# Designing a minibinder against a bacterial nucleotidyltransferase

The target is a bacterial nucleotidyltransferase: MKDEIAYSITSLRSAHAALSEGIRLAMDELDHDGVIQRFEFTFELLWKTYKLYLDFQGIQADSPRASLKEAFRLGLIGEEALYLDMLEDRNLASHVYKREIAEAIYGRIVSFYKAAIGRALETLEDRFKGE

The starting binder is: MISKRYLQGPLWSLGIFLMRDMNIIDIIKMADVFLDFFDDDDDEVSEEELQEFLEKVWKVYDDFKNQ

Folding the sequences together gives this model.
């Protein structure tokens, strides 16, 4: 259990770094699509890492929404509404057919989500070390 | 030779779809395959290199399904 959590945190850090680099280098709509996809991947790792951490604490959470709400209750995230917005955008990203919707998601990733995930990762690392 | 910029949409969509079915340990393995392929400085890939990548993707998924 602890080894799996440590591996997932390491992988999450790498995914967040790849997302951050993609944002820094992005120039056109093809690059923006790449950023959105890296966000989806990073978010998938994030909530499943929360699920794994919650299991370690004896807490069952069987959905992305449940995992995020319990993570908020434990103080792992300080911005519950923002993370629920991420979940909505992750679901929306799977069905995006219009450029304007894709650019709106991209804008929220750049403005809010990348930094929020960075803070969440730091909190996870601090909490896991304290275990 | 194929540009990874044009491949990333279809390939990441496949990866994200497969990973939603997987547990965290297998997702980590899949992540390594994708990050190795796309974080390479070389933007172009041969048909052989693409096939090798796809074989790695399917092996991770098949191993997961056979657990």
């Amino acid at each position: 259990m602890k080894d799996e959590i440590a591996y997932s945190i390491t992988s999450l850090r790498s995914a967040h770094a790849a997302l951050s680099e993609g944002i820094r280098l992005a120039m056109d709509e093809l690059d923006h699509d790449g950023v959105i996809q890296r966000f989806e991947f990073t978010f998938e790792l994030l909530w499943k890492t929360y699920k794994l951490y919650l299991d370690f604490q004896g807490i069952q959470a069987d959905s992305p929404r449940a995992s995020l709400k319990e993570a908020f209750r434990l103080g792992l995230i300080g911005e519950e509404a923002l993370y629920l917005d991420m979940l909505e955008d992750r679901n929306l990203a799977s069905h995006v057919y219009k450029r304007e919707i894709a650019e709106a998601i991209y804008g929220r990733i750049v403005s809010f989500y990348k930094a929020a995930i960075g803070r969440a990762l730091e909190t996870l690392e601090d909490r896991f070390k304290g275990e | 030779m194929i540009s990874k910029r044009y491949l990333q949409g279809p390939l990441w969509s496949l990866g994200i779809f497969l990973m939603r079915d997987m547990n965290i340990i297998d997702i980590i393995k899949m992540a390594d395959v994708f990050l190795d392929f796309f974080d390479d400085d070389d933007d172009e890939v041969s048909e052989e290199e693409l096939q090798e990548f796809l074989e790695k993707v399917w092996k991770v998924y098949d191993d997961f399904k056979n657990q």

All structures and binding effects here are computed predictions, not experimental measurements.

## The surface around target Phe41

What does W12F do in the binder's first helix? It is expected to make little difference, so the parent sequence, the best design so far, stays. Trp12 rests against target Gln37 and Phe41; Phe12 keeps both and adds Arg38, suggesting that either ring can cover this patch.

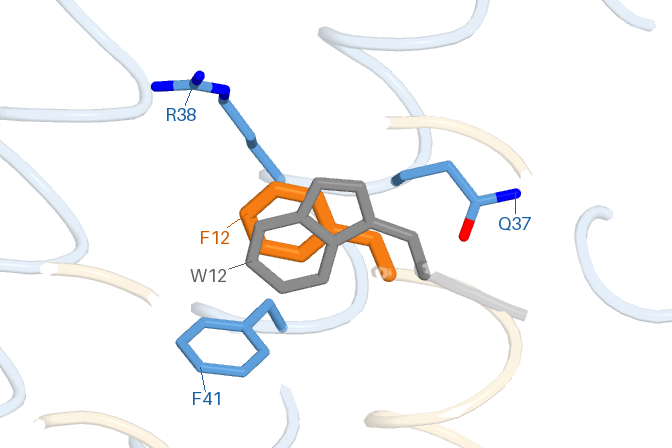
W12F, with the old side chain gray, the new one orange, and target Gln37, Arg38 and Phe41 blue. The close-ups each come from a single predicted structure, whose polar contacts are dashed; the text follows the consensus of the predictions, so the two can differ.

How does the double mutant I16T/I27S fare? The pair is expected to help greatly, and this mutant becomes the parent sequence. Ile16 lies against target Gln37 and Glu40, whereas Thr16 keeps Glu40 and hydrogen-bonds to the Phe41 backbone. In the second helix, Ile27 touches target Leu45 and Lys48, whereas Ser27 hydrogen-bonds to Lys48. Small hydroxyl side chains may suit these polar partners, though this mutant cannot separate their contributions.

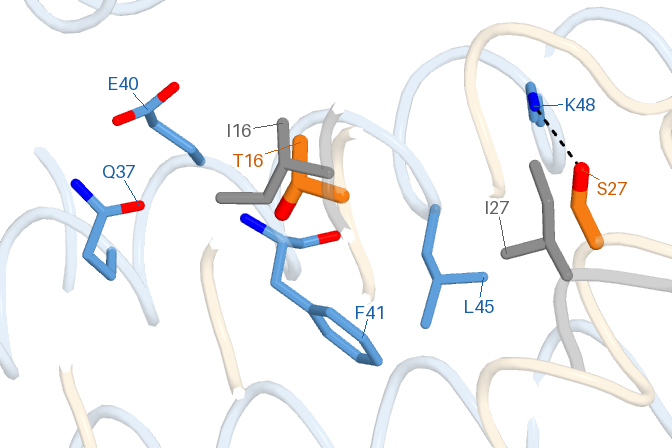
I16T/I27S beside target Gln37, Glu40, Phe41, Leu45 and Lys48.

## The face of the binder's second helix

What about D32F? No real change is expected. Asp32 hydrogen-bonds to target Tyr7 and Ser11, while Phe32 lies against those residues and Thr10. The added surface contact may offset the lost bonds.

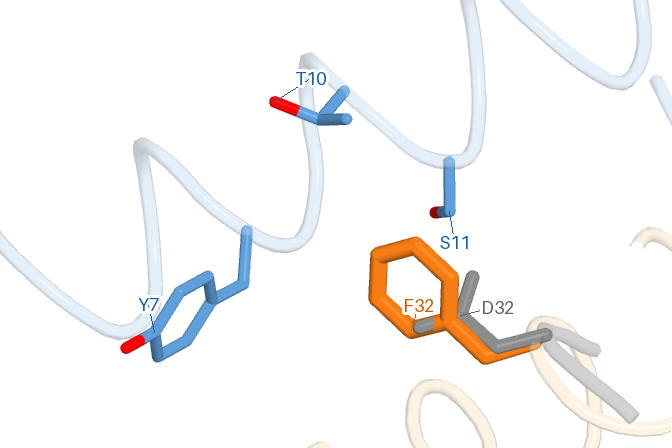
D32F with target Tyr7, Thr10 and Ser11.

Does F34L change the picture? It is expected neither to help nor to hurt. Leu34 meets target Phe41 as Phe34 does, so a ring seems unnecessary here. Binder Thr16 loses its hydrogen bond without an evident net cost.

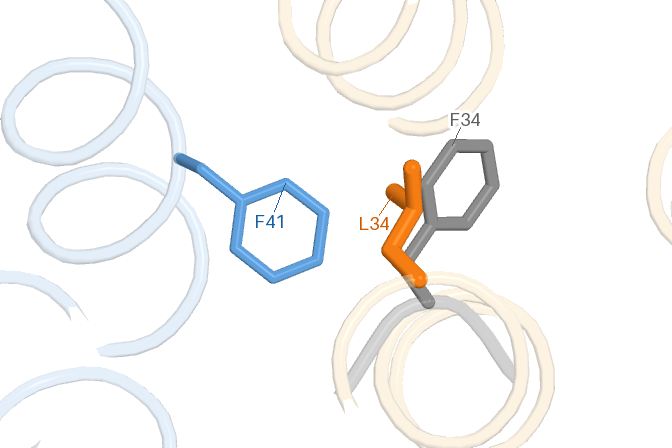
F34L next to target Phe41.

What happens with W12Q/F34W, one mutation in each helix? Together they are expected to hurt badly. The parent's Trp12 covers target Ala18, Gln37, Arg38 and Phe41; Gln12 instead meets Ile36, Gln37 and Glu40, hydrogen-bonding to the last. Trp34 keeps target Phe41 and adds Gln37. Losing the ring at position 12 is a plausible cause, but either mutation could contribute.

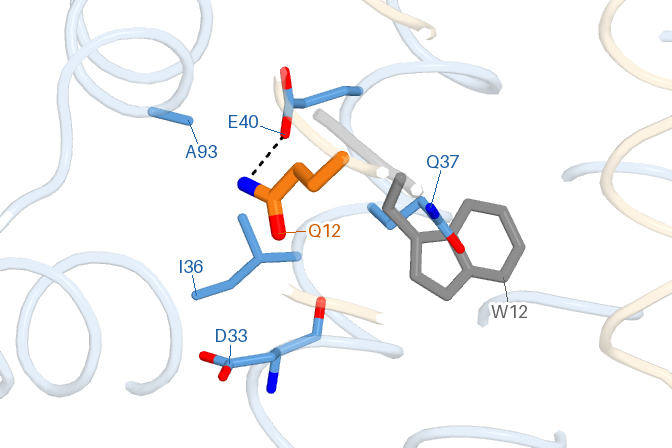
W12Q, with the old binder laid onto the new pose, near target Ile36, Gln37 and Glu40.

How does A31E fare? It is expected to hurt. Like Ala31, Glu31 touches target Phe41 and Leu45, but it brings a larger, charged group to these hydrophobic neighbors. The likely cost is stripping water from a carboxylate that gains no polar partner.

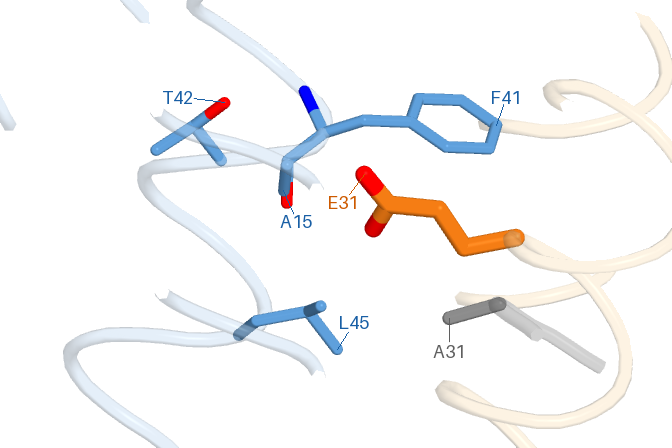
A31E among target Ala15, Phe41, Thr42 and Leu45.

## The target stretch from Gln37 to Lys48

What does W12Q do alone? This mutation is expected to hurt greatly. Where Trp12 sits against target Ala18, Gln37, Arg38 and Phe41, Gln12 only grazes the patch. A flexible amide apparently cannot replace a broad ring, which could by itself account for the W12Q/F34W result.

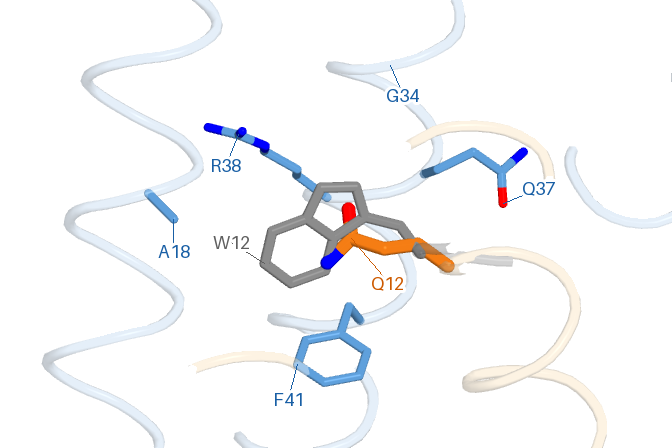
W12Q with target Ala18, Gly34, Gln37, Arg38 and Phe41.

What about M19G, later in the first helix? It is expected to hurt severely. Gly19 retains the backbone hydrogen bond to target Lys48 but loses methionine's contacts with target Phe41 and Glu44. The side chain therefore seems important, and glycine may also loosen the helix.

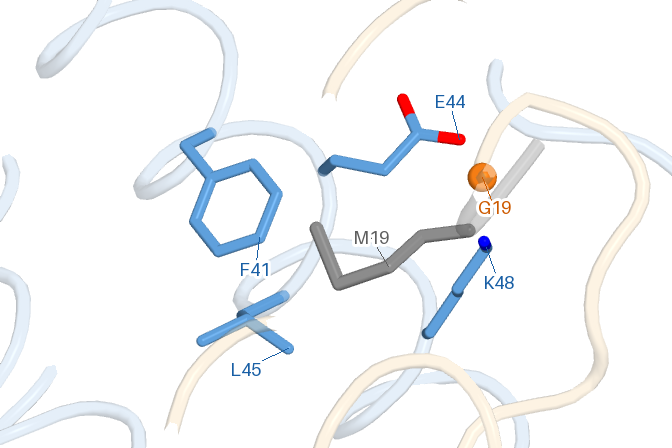
M19G beside target Phe41, Glu44, Leu45 and Lys48.

And M19Y? This too is expected to hurt greatly. Tyr19 keeps all of methionine's partners and adds a hydrogen bond to the target's Phe41 backbone, so its own contacts do not explain the result. Binder Gln8, Trp12 and Ser13 each lose a contact, perhaps because the rigid ring shifts their helix.

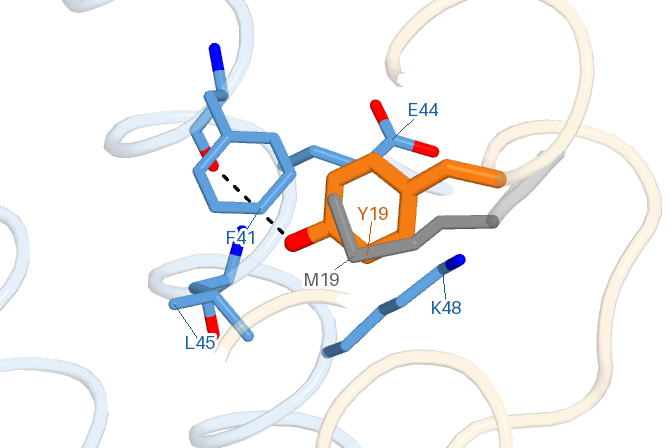
M19Y beside target Phe41, Glu44, Leu45 and Lys48.

## On and beside the two helical faces

What does M30A do in the second helix? It is expected to help and is carried forward. Neither Met30 nor Ala30 touches the target consistently, so the effect is probably indirect. Binder Met19, Ile24 and Ile28 gain contacts with target Leu45, Trp47 and Leu52, respectively, while binder Arg5 and Gln8 lose some, suggesting that the helices settle differently.

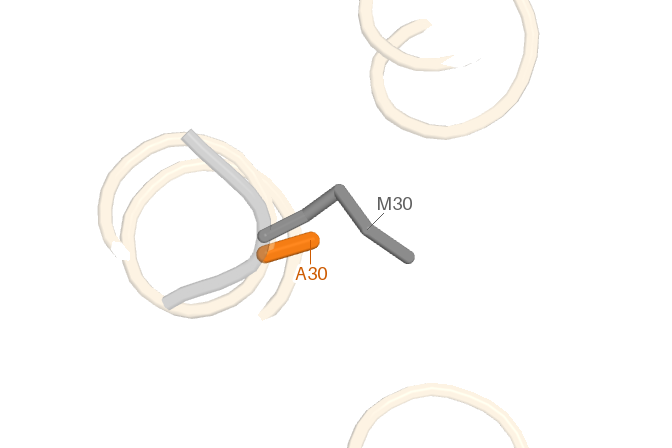
M30A, with no target residue close enough to be drawn.

How does W12F fare in this parent sequence? Now it is expected to help, and it is kept. Phe12 gives up tryptophan's contact with target Ala18 but holds Gln37, Arg38 and Phe41. Binder Gln8 and Ser13 pick up target Gly34 and Gln37, respectively. The smaller ring may let the helix seat better, a benefit that seems to depend on the intervening mutations.

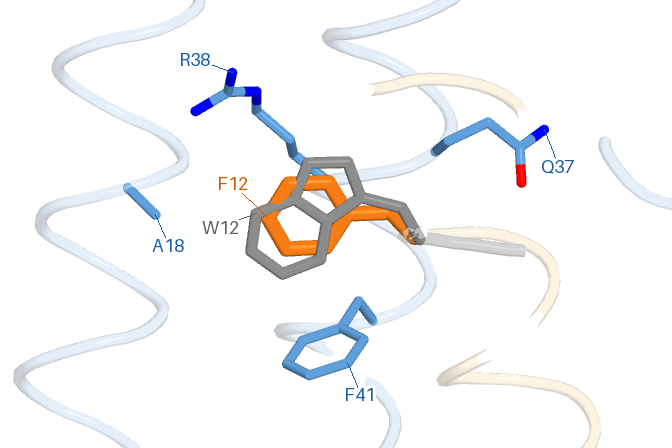
W12F with target Ala18, Gln37, Arg38 and Phe41.

What follows from I25P, near the start of the second helix? The mutation is expected to hurt. Ile25 rests on target Glu4 and Leu52, whereas Pro25 only brushes Glu4. Proline probably lacks the reach, and it also constrains the backbone.

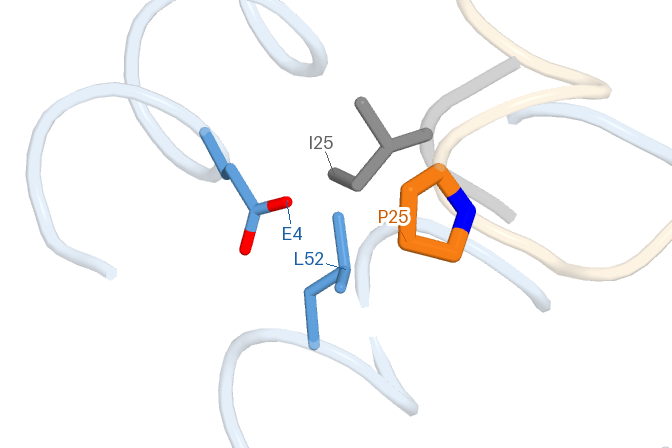
I25P near target Glu4 and Leu52.

## The face of the binder's first helix

What is the effect of F12S? It is expected to hurt a great deal. Ser12 hydrogen-bonds to target Gln37 but loses the ring's contacts with target Arg38 and Phe41. As with glutamine, a polar group seems a poor exchange for aromatic surface.

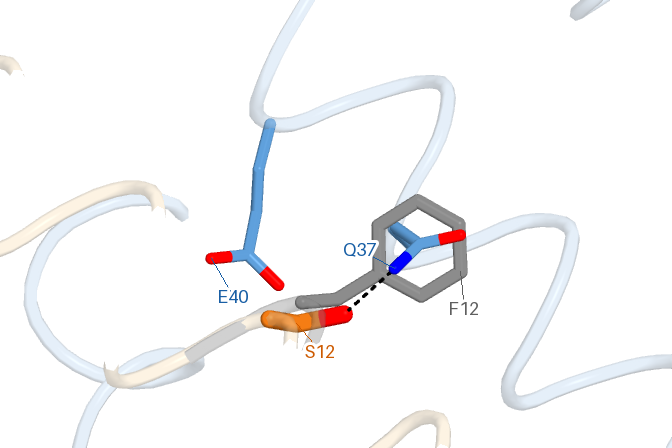
F12S, with the old binder laid onto the new pose, near target Gln37 and Glu40.

How about F12G/M19W? The combination is expected to hurt severely. In the parent, Phe12 and Met19 both touch target Phe41; the mutant cannot be placed reliably, so its contacts are unknown. Removing one side chain while enlarging the other may disrupt this patch, but the blame cannot be divided.

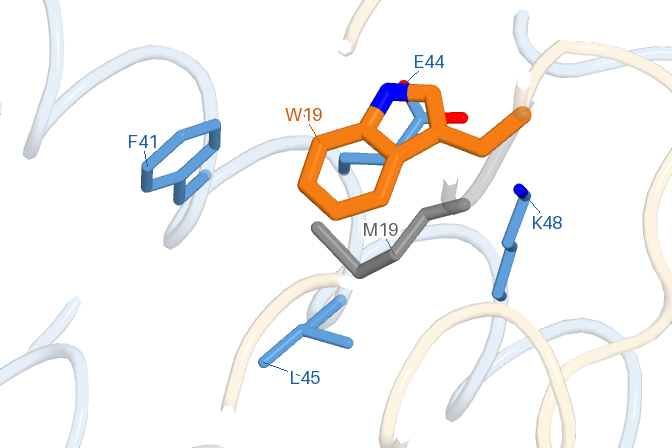
M19W with target Phe41, Glu44, Leu45 and Lys48.

What happens when T16I restores the starting residue? The reversal is expected to hurt greatly. Ile16 lies against target Glu40 and Phe41 but cannot make threonine's hydrogen bond to the Phe41 backbone. This isolates a contribution from Thr16. Because F34L loses that bond at no net cost, threonine's smaller size or polarity may matter too.

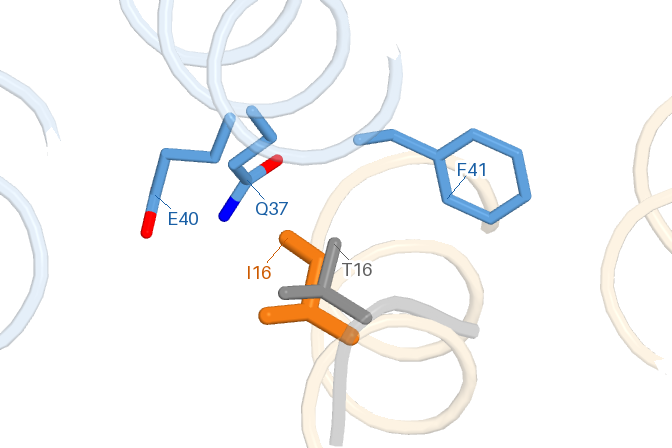
T16I beside target Gln37, Glu40 and Phe41.

What does R5K/M19Y do? It is expected to hurt badly. Lys5 preserves arginine's salt bridges to target Asp28 and Asp31. Tyr19, however, loses methionine's hold on target Phe41, Glu44 and Leu45 and scarcely reaches Lys48. Given its earlier result alone, M19Y is the likelier cause.

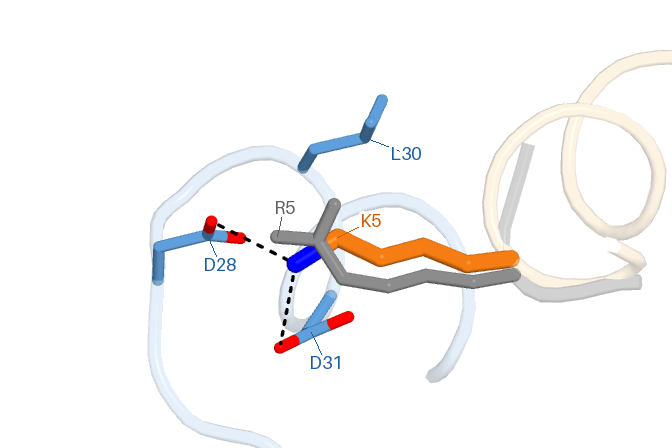
R5K with target Asp28, Leu30 and Asp31.

## Either side of the loop between the helices

Does I24L make a difference? It is expected to hurt. Both side chains touch target Lys48, Lys51 and Leu52 from the start of the second helix, so the contacts offer no explanation. Their different branching may affect the fit.

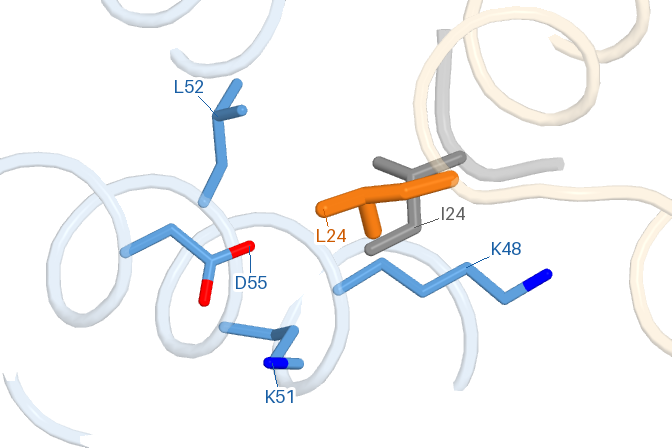
I24L near target Lys48, Lys51, Leu52 and Asp55.

What about I28K, one helical turn along? This is also expected to hurt, although Lys28 meets target Tyr7 and Ser8 just as Ile28 does. The new charge finds no salt bridge, so a compact hydrophobic side chain may suit the site better.

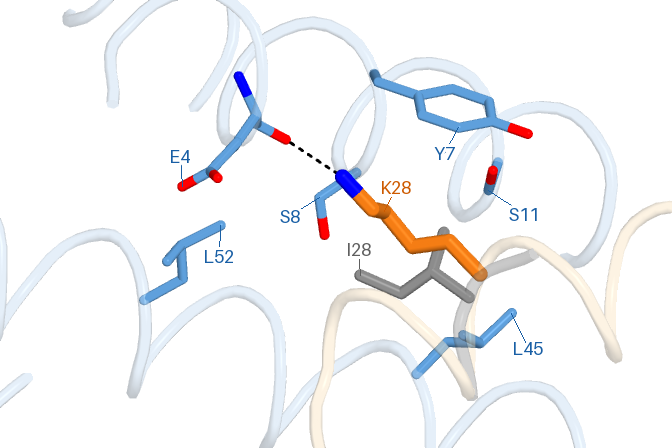
I28K among target Glu4, Tyr7, Ser8, Ser11, Leu45 and Leu52.

How does R20G fare at the end of the first helix? Little change is expected, and the parent sequence stays. Arg20 forms salt bridges with target Glu40 and Glu44, while Gly20 only skims target Glu44 and Lys48. Arg20 also lies near target Arg90, so relief from that repulsion may balance the lost bridges.

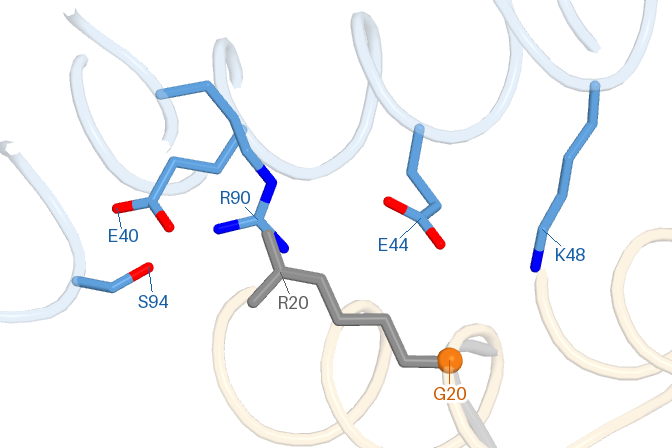
R20G with target Glu40, Glu44, Lys48, Arg90 and Ser94.

## The interface as a whole

The best design carries W12F/I16T/I27S/M30A and is predicted to bind far better than the start, with a confidently modelled interface: MISKRYLQGPLFSLGTFLMRDMNIIDSIKAADVFLDFFDDDDDEVSEEELQEFLEKVWKVYDDFKNQ

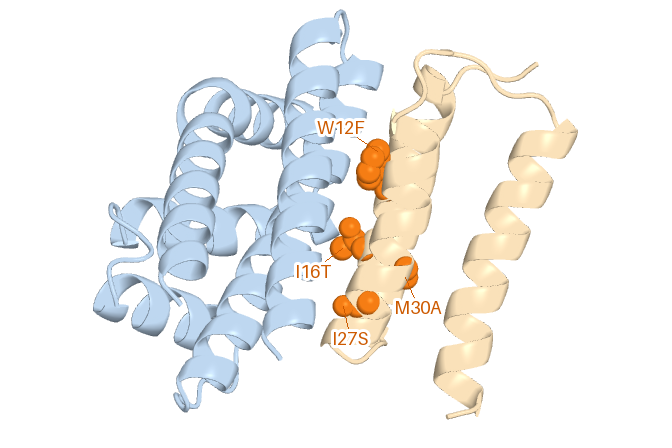
The final complex, with the target pale blue, the binder pale orange and side chains that differ from the start as orange spheres.

The predictions favor a binder that surrounds target Phe41 with well-fitted side chains: an aromatic ring at position 12, preferably phenylalanine in this design, a small polar threonine at 16, a flexible methionine at 19 and a small alanine at 31. Phenylalanine and leucine serve about equally at 34. Isoleucines at binder positions 24, 25 and 28 extend the interface and are preferred to the replacements tried. Alanine is favored over methionine at 30, away from direct contact.

Binder Arg5 pairs with target Asp28 and Asp31, and binder Ser27 with target Lys48, though neither is tested alone. Binder positions 20 and 32 appear more tolerant despite their polar bonds. The predictions argue against small or polar residues at 12, isoleucine at 16, glycine or a bulky ring at 19, proline at 25, lysine at 28 and glutamate at 31.